Designing a minibinder against RNA polymerase sigma-24

The target was RNA polymerase subunit sigma-24 from an unclassified Flavonifractor.

Target sequence: MDEAELSRRFPTGDEECLEEAVARYGQALLRYCHHILCDYHEAQDAVQTALLRAWDRRSRFRAGTNLEAWLYKLAYHACIDLLRQRKRQLFTPPPPPARGPDYIGPELREALGRLTAQERGLVFGRVMEGRHYDELARIYGQSAATLRKRYERARGKLARALTELSDTETEKEVSP

Starting minibinder: MTIKEQIKKNEKALRFYKKDKKEVEAKLKETLKKIKEGGPGMDDLKILAHFQRGWINYNKDMIRRTKERIEELKAQ

The two are predicted to dock like this:
Amino acid sequence: MDEAELSRRFPTGDEECLEEAVARYGQALLRYCHHILCDYHEAQDAVQTALLRAWDRRSRFRAGTNLEAWLYKLAYHACIDLLRQRKRQLFTPPPPPARGPDYIGPELREALGRLTAQERGLVFGRVMEGRHYDELARIYGQSAATLRKRYERARGKLARALTELSDTETEKEVSP
Amino acid sequence: MTIKEQIKKNEKALRFYKKDKKEVEAKLKETLKKIKEGGPGMDDLKILAHFQRGWINYNKDMIRRTKERIEELKAQ
Repeated sequence: MDEAELSRRFPTGDEECLEEAVARYGQALLRYCHHILCDYHEAQDAVQTALLRAWDRRSRFRAGTNLEAWLYKLAYHACIDLLRQRKRQLFTPPPPPARGPDYIGPELREALGRLTAQERGLVFGRVMEGRHYDELARIYGQSAATLRKRYERARGKLARALTELSDTETEKEVSP
Repeated sequence: MTIKEQIKKNEKALRFYKKDKKEVEAKLKETLKKIKEGGPGMDDLKILAHFQRGWINYNKDMIRRTKERIEELKAQ
């Protein structure tokens, strides 16, 4: 099943359509959510939530439109829900020992922490995923012009944070 | 799903992660070369390198986990 057919069938499809969506987009959604949440297990939870919501709400998806952008929108909202849960905690408990991939290094994690969830998603989508602003507009529900301005500010903040963190540490030219 | 089918699925996943890691490593090499050359877009290039390193590290861990899963299944 190609991507166009999946988009057409998804609103009325059976479990085969969900399985195909997971196969096509699941790993990309996980990377996306991980860069917003900076926690692998929460990112897995956000992706599962987004896919279950997409399945439950599939009749709301307009057949033949951009299914990937719709899934990213649902994933973004799932990430927002988890971030809001963190903020309401009376204190932050010690992070559990990392049991999943901890591939966002401490420098990038700290720098991303200075950005909002939307800013993290915009920078990742533009820089790593190469997404056009019209697609980002579908994901975030804002105009391409507004998102362009927000991206430029967010990118500047992130670049300055990464430079600042590098300047306060010893030489960081060691390979992985 | 049978044990044999699970092993085959995991072997396919392992090949995917190895290939994806190799492709991102090549992209990182290009990004680092552009950083050394200097020029416009330096902020974007530096951010991209950080994301690419993260993606490489993700693939490294997925390769390890998938190998461990295959060994688990073979011990059944």

All the structures and binding outcomes here were computed, and none was measured in an experiment.

1. The first mutant carried D44E, in the binder's second helix, where the original aspartate formed a hydrogen bond to the target's Y151 and a salt bridge with its R155. The substitution enhanced predicted binding. E44 kept both interactions and also rested against target residues V127, Y151 and R155, while the binder's D43 came into contact with R155. Glutamate offers the same charge on a side chain one carbon longer, and that reach probably allowed a closer fit. This mutant became the parent, the best design so far and the base for further substitutions.

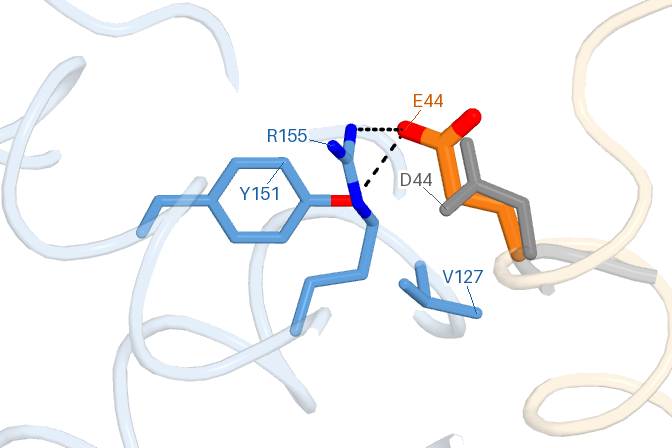
D44E beside target residues V127, Y151 and R155, with the old side chain in gray, the new one in orange and the target's residues in blue. Here and below, any dashes link polar atoms that lie close in one sampled model; the discussion ignores those that don't recur across predictions.

2. One helical turn along, L48V replaced a binder leucine that lay against the target's V127 and M128. Computationally, this mutant bound less favorably than the parent. V48 reached V127 but not M128, and the binder also lost the contacts from D43 to R155 and from I47 to V127. Valine is hydrophobic too, but it was probably too short to cover this patch.

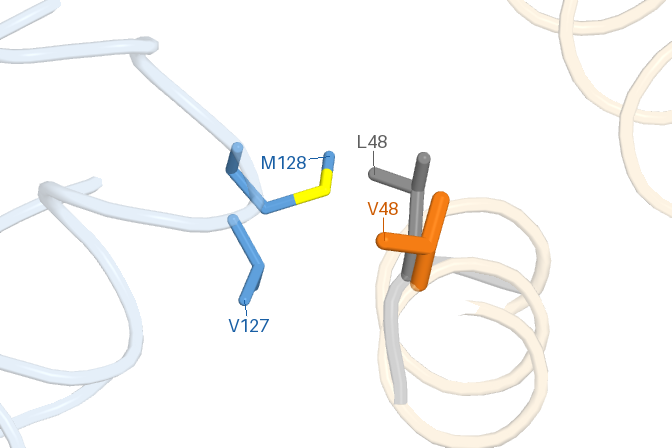
L48V with target residues V127 and M128.

3. D43N swapped an aspartate in the binder's second helix for its neutral amide counterpart. The aspartate had touched the target's R155 and A159. The prediction placed this mutant below the parent. N43 stayed against A159 but lost R155. Since the two side chains are nearly the same size, the likely cause was the removal of a negative charge near the arginine.

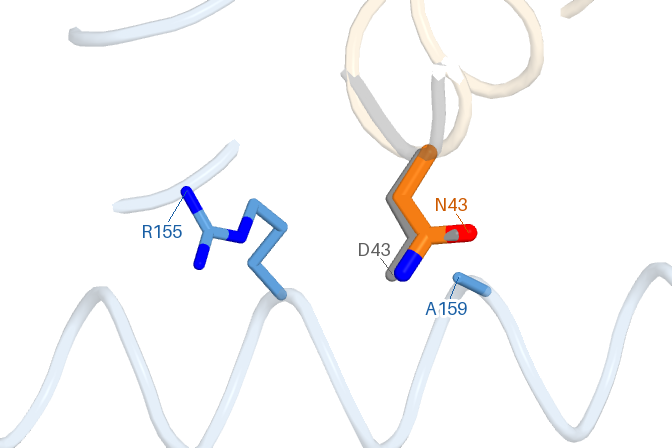
D43N with target residues R155 and A159.

4. F51K and Q52A changed adjacent residues in the second helix. F51 had nestled among the target's H35, L108, V123, F124, V127 and M128, and Q52 had touched M128. Together the substitutions severely impaired predicted binding. K51 retained only M128, and A52 made no lasting contact. Elsewhere, the binder's I47 lost A159 and its L48 lost M128, while D43 gained a salt bridge with the target's R155 and H50 a hydrogen bond to its E107. A charged lysine is a poor match for a mostly hydrophobic pocket, making F51K the main suspect, though neither substitution was tested alone.

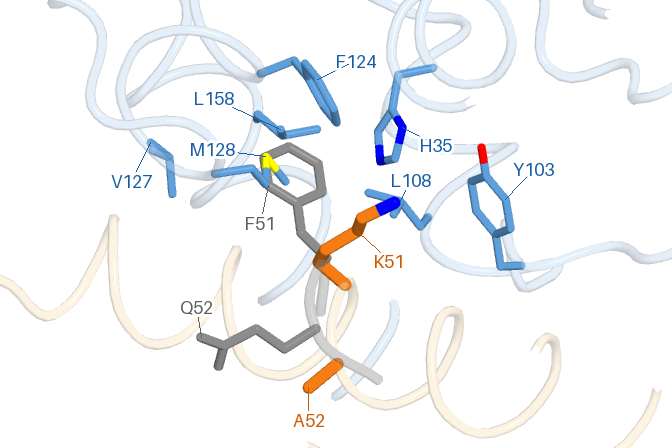
F51K and Q52A with target residues including H35, L108, F124, V127 and M128.

5. L48F put an aromatic ring in place of the binder leucine that covered the target's V127 and M128. In the model, this mutant bound far less favorably than the parent. F48 still touched both residues, so the contacts did not explain the drop. One possibility is that the site needed leucine's particular size and shape, and suited a broad, rigid ring even less than a short valine.

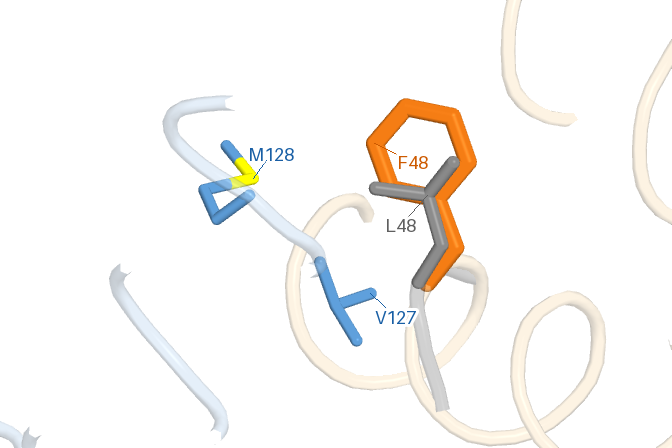
L48F with target residues V127 and M128.

6. This mutant combined Y17Q in the first helix with W55E in the second. Y17 had only grazed the target's Q27, while W55 lay against its R31 and M128. The prediction put the mutant about level with the parent, which was retained. Q17 had no stable contact with the target. E55 lost M128 but stayed against R31 and formed a salt bridge with it. Charge pairing may have made up for the missing ring, although the two substitutions could also have offset each other.

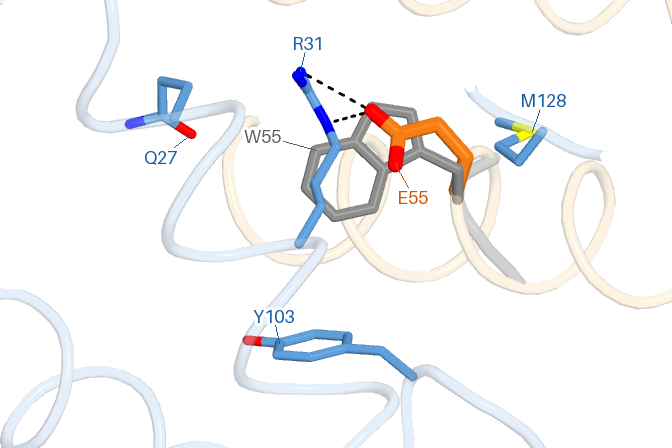
W55E with target residues Q27, R31, Y103 and M128.

7. Next came F16N and L48P together. F16, in the first helix, had no stable contact with the target, whereas L48 met the target's V127 and M128. The result was a large loss in predicted binding. N16 also stayed clear of the target, and P48 touched only V127. The binder's D43 lost R155 and A159, and its E44 lost the hydrogen bond to Y151. Proline cannot donate the backbone hydrogen bond that a helix relies on, so it plausibly disturbed the preceding turn, although F16N may have contributed.

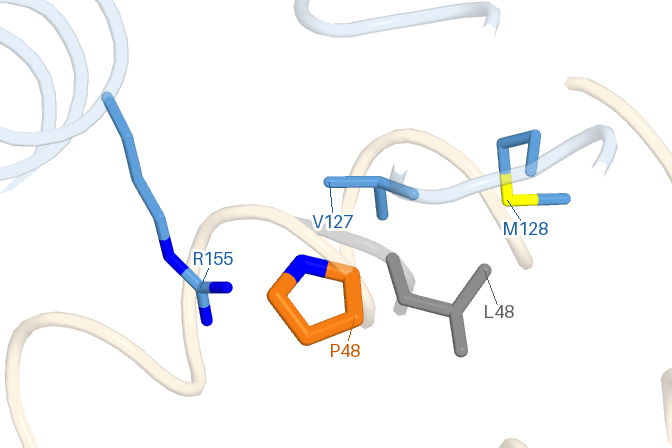
L48P with target residues V127, M128 and R155.

8. D43E lengthened the binder aspartate that sat against the target's R155 and A159. Computationally, the mutant bound about as well as the parent and did not replace it. E43 kept A159 and formed a salt bridge with R155, but this brought no net gain. Alongside D43N, the result suggested that negative charge mattered more here than side-chain length.

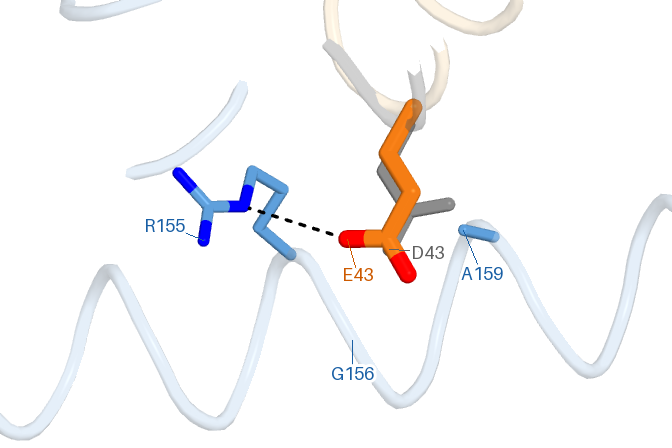
D43E with target residues R155, G156 and A159.

9. Farther along the second helix, D61Y replaced an aspartate that only brushed P101, in a loop of the target. The model ranked this mutant roughly even with the parent, which stayed in place. Y61 made fuller contact with P101. Aromatic rings often sit well against proline, but this contact was perhaps too peripheral to matter much.

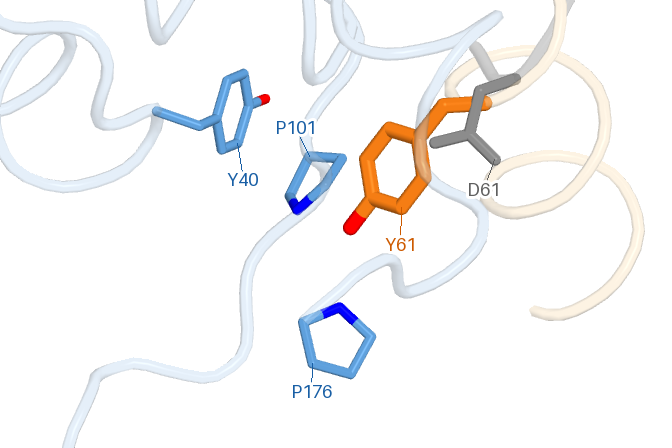
D61Y with target residues Y40, P101 and P176.

10. Y17V was paired with F51L. The binder's Y17 had lightly touched the target's Q27, and F51 had filled the pocket formed by H35, L108, V123, F124, V127 and M128. The pair weakened predicted binding. V17 made no lasting contact, and L51 held on to only V127 and M128. Leucine preserved the hydrophobic character but was probably too small to fill the pocket, though an effect of Y17V could not be excluded.

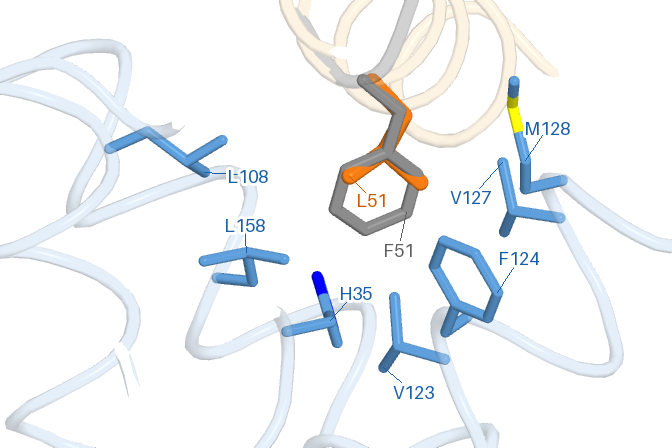
F51L with target residues including H35, L108, V123, F124, V127 and M128.

11. This mutant joined Y17K to L48F, changing the binder tyrosine that skimmed the target's Q27 and the leucine that lay on its V127 and M128. Its computed binding was much less favorable than the parent's. The binder shifted on the target, with K17 resting against Q27, F48 touching only V127, and I47 losing its contact with R155. L48F had already caused a large predicted loss by itself, so it was the likelier cause, and the lysine's contact did not rescue it.

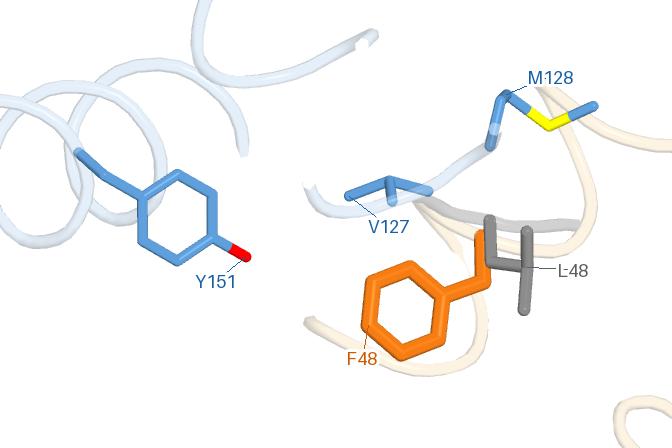
L48F with target residues V127, M128 and Y151.

12. D20E and K33R were both charge-preserving substitutions in the first helix. D20 had made marginal contact with the target's R31, and K33 had no stable contact at all. The prediction placed this mutant above the parent. Neither E20 nor R33 touched the target consistently, so the contacts offered no explanation. Glutamate generally favors helices more than aspartate does, which may have steadied the binder, but neither substitution could be credited alone. Both were carried forward with D44E in the new parent.

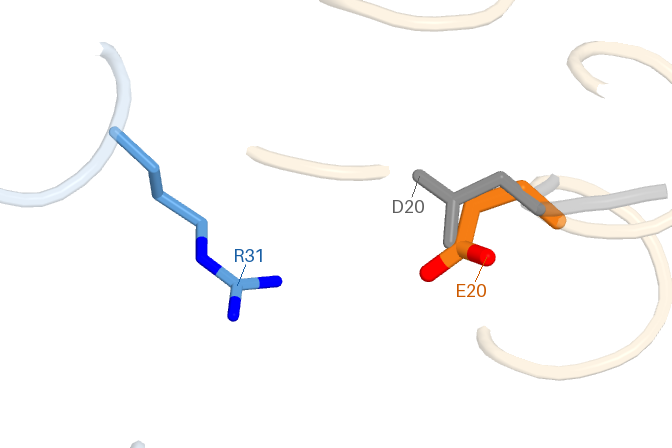
D20E with target residue R31.

13. D43I put a branched hydrophobic side chain where the binder's aspartate had met the target's R155 and A159. This sharply reduced predicted binding. I43 touched R155 but not A159, and the binder's I47 lost both V123 and A159, although its R65 picked up a contact with the target's P101. As with asparagine, the negative charge was gone, and isoleucine's bulk near the backbone may also have unsettled the neighboring contacts.

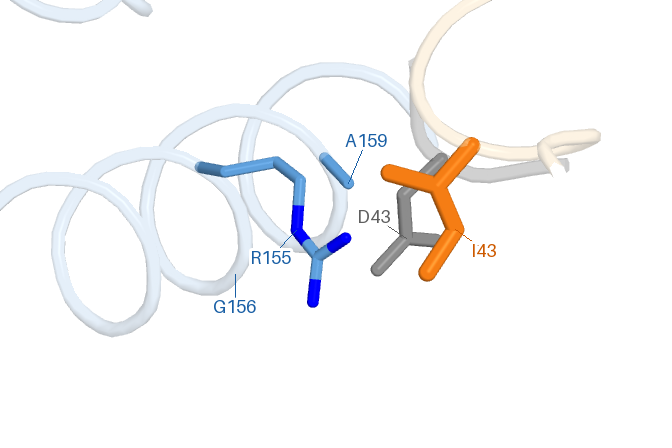
D43I with target residues R155, G156 and A159.

14. F51W enlarged the binder ring that sat among the target's H35, L108, V123, F124, V127 and M128. In the model, the mutant bound far less favorably than the parent. W51 kept F124 and M128 and reached R31, but lost the rest of the pocket, and the binder's N57 lost the target's Y103. Tryptophan was probably too large to settle where phenylalanine had. As a lone substitution, it gave the clearest evidence that this position was selective about fit.

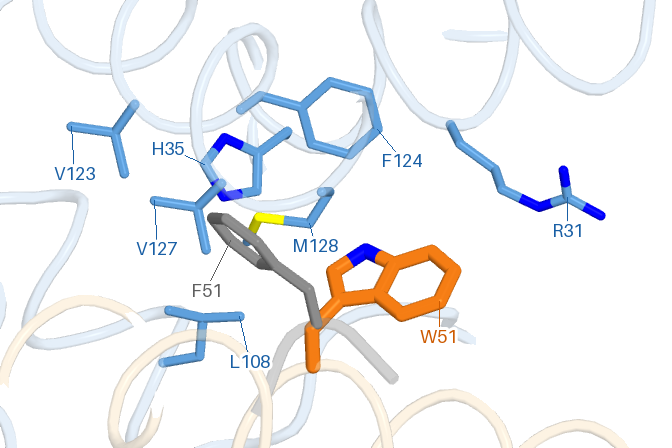
F51W with target residues R31, H35, L108, V123, F124, V127 and M128.

15. W55H and R64K both lay in the second helix. In this parent W55 leaned on the target's R31, while R64 had no lasting contact. The prediction left the mutant about level with the parent, and it was not adopted. H55 touched R31 and M128, K64 stayed clear of the target, and the binder's E44 lost its contact with V127. Together with the W55E mutant, this suggested that position 55 could accept quite different side chains alongside R31.

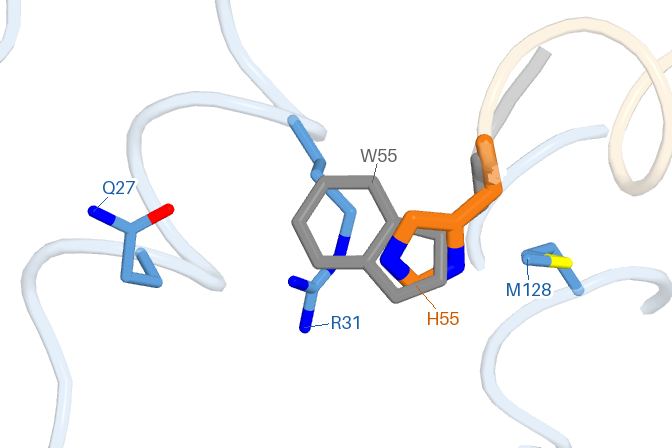
W55H with target residues Q27, R31 and M128.

The best design overall was mutant 12, carrying D20E, K33R and D44E, and it was predicted to bind far better than the starting minibinder.

Final sequence: MTIKEQIKKNEKALRFYKKEKKEVEAKLKETLRKIKEGGPGMDELKILAHFQRGWINYNKDMIRRTKERIEELKAQ

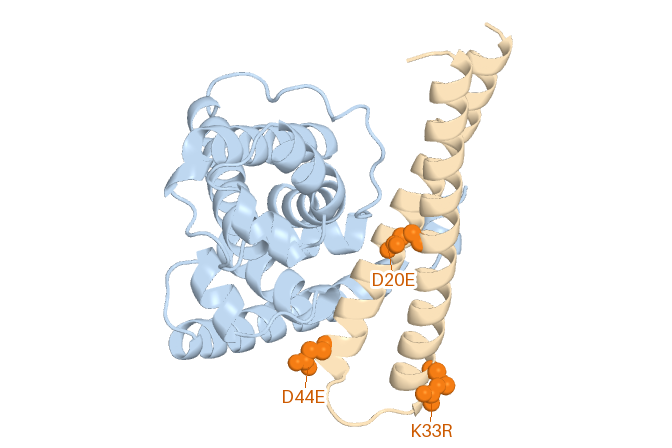
The whole final complex, with the target in pale blue, the binder in pale orange and the side chains that differ from the start as orange spheres.

The predictions favored a binder whose second helix laid well-fitted hydrophobic side chains on the target's V127 and M128, with acidic residues close by. Binder position 51 did best as phenylalanine, in the pocket that also included H35, L108, V123 and F124, and position 48 did best as leucine. Near the target's R155, the predictions favored aspartate or glutamate at position 43, and glutamate over aspartate at 44, where it also hydrogen-bonded to Y151.

Other binder residues supported the modelled interface but were never varied. I47 lay among the target's V123, V127, R155, L158 and A159, H50 met L108 and L162, and N57 touched Y103. Y58 hydrogen-bonded to Q27 and rested against L30, Y40 and Y103. Positions 55 and 61 looked more tolerant, and the pairing of E20 with R33 was favored for reasons that remained unclear.

The predictions argued against removing the charge at binder position 43, placing valine, phenylalanine or proline at 48, or putting a larger ring at 51. Mutants with leucine or lysine at 51 also fell short, though each carried a second substitution.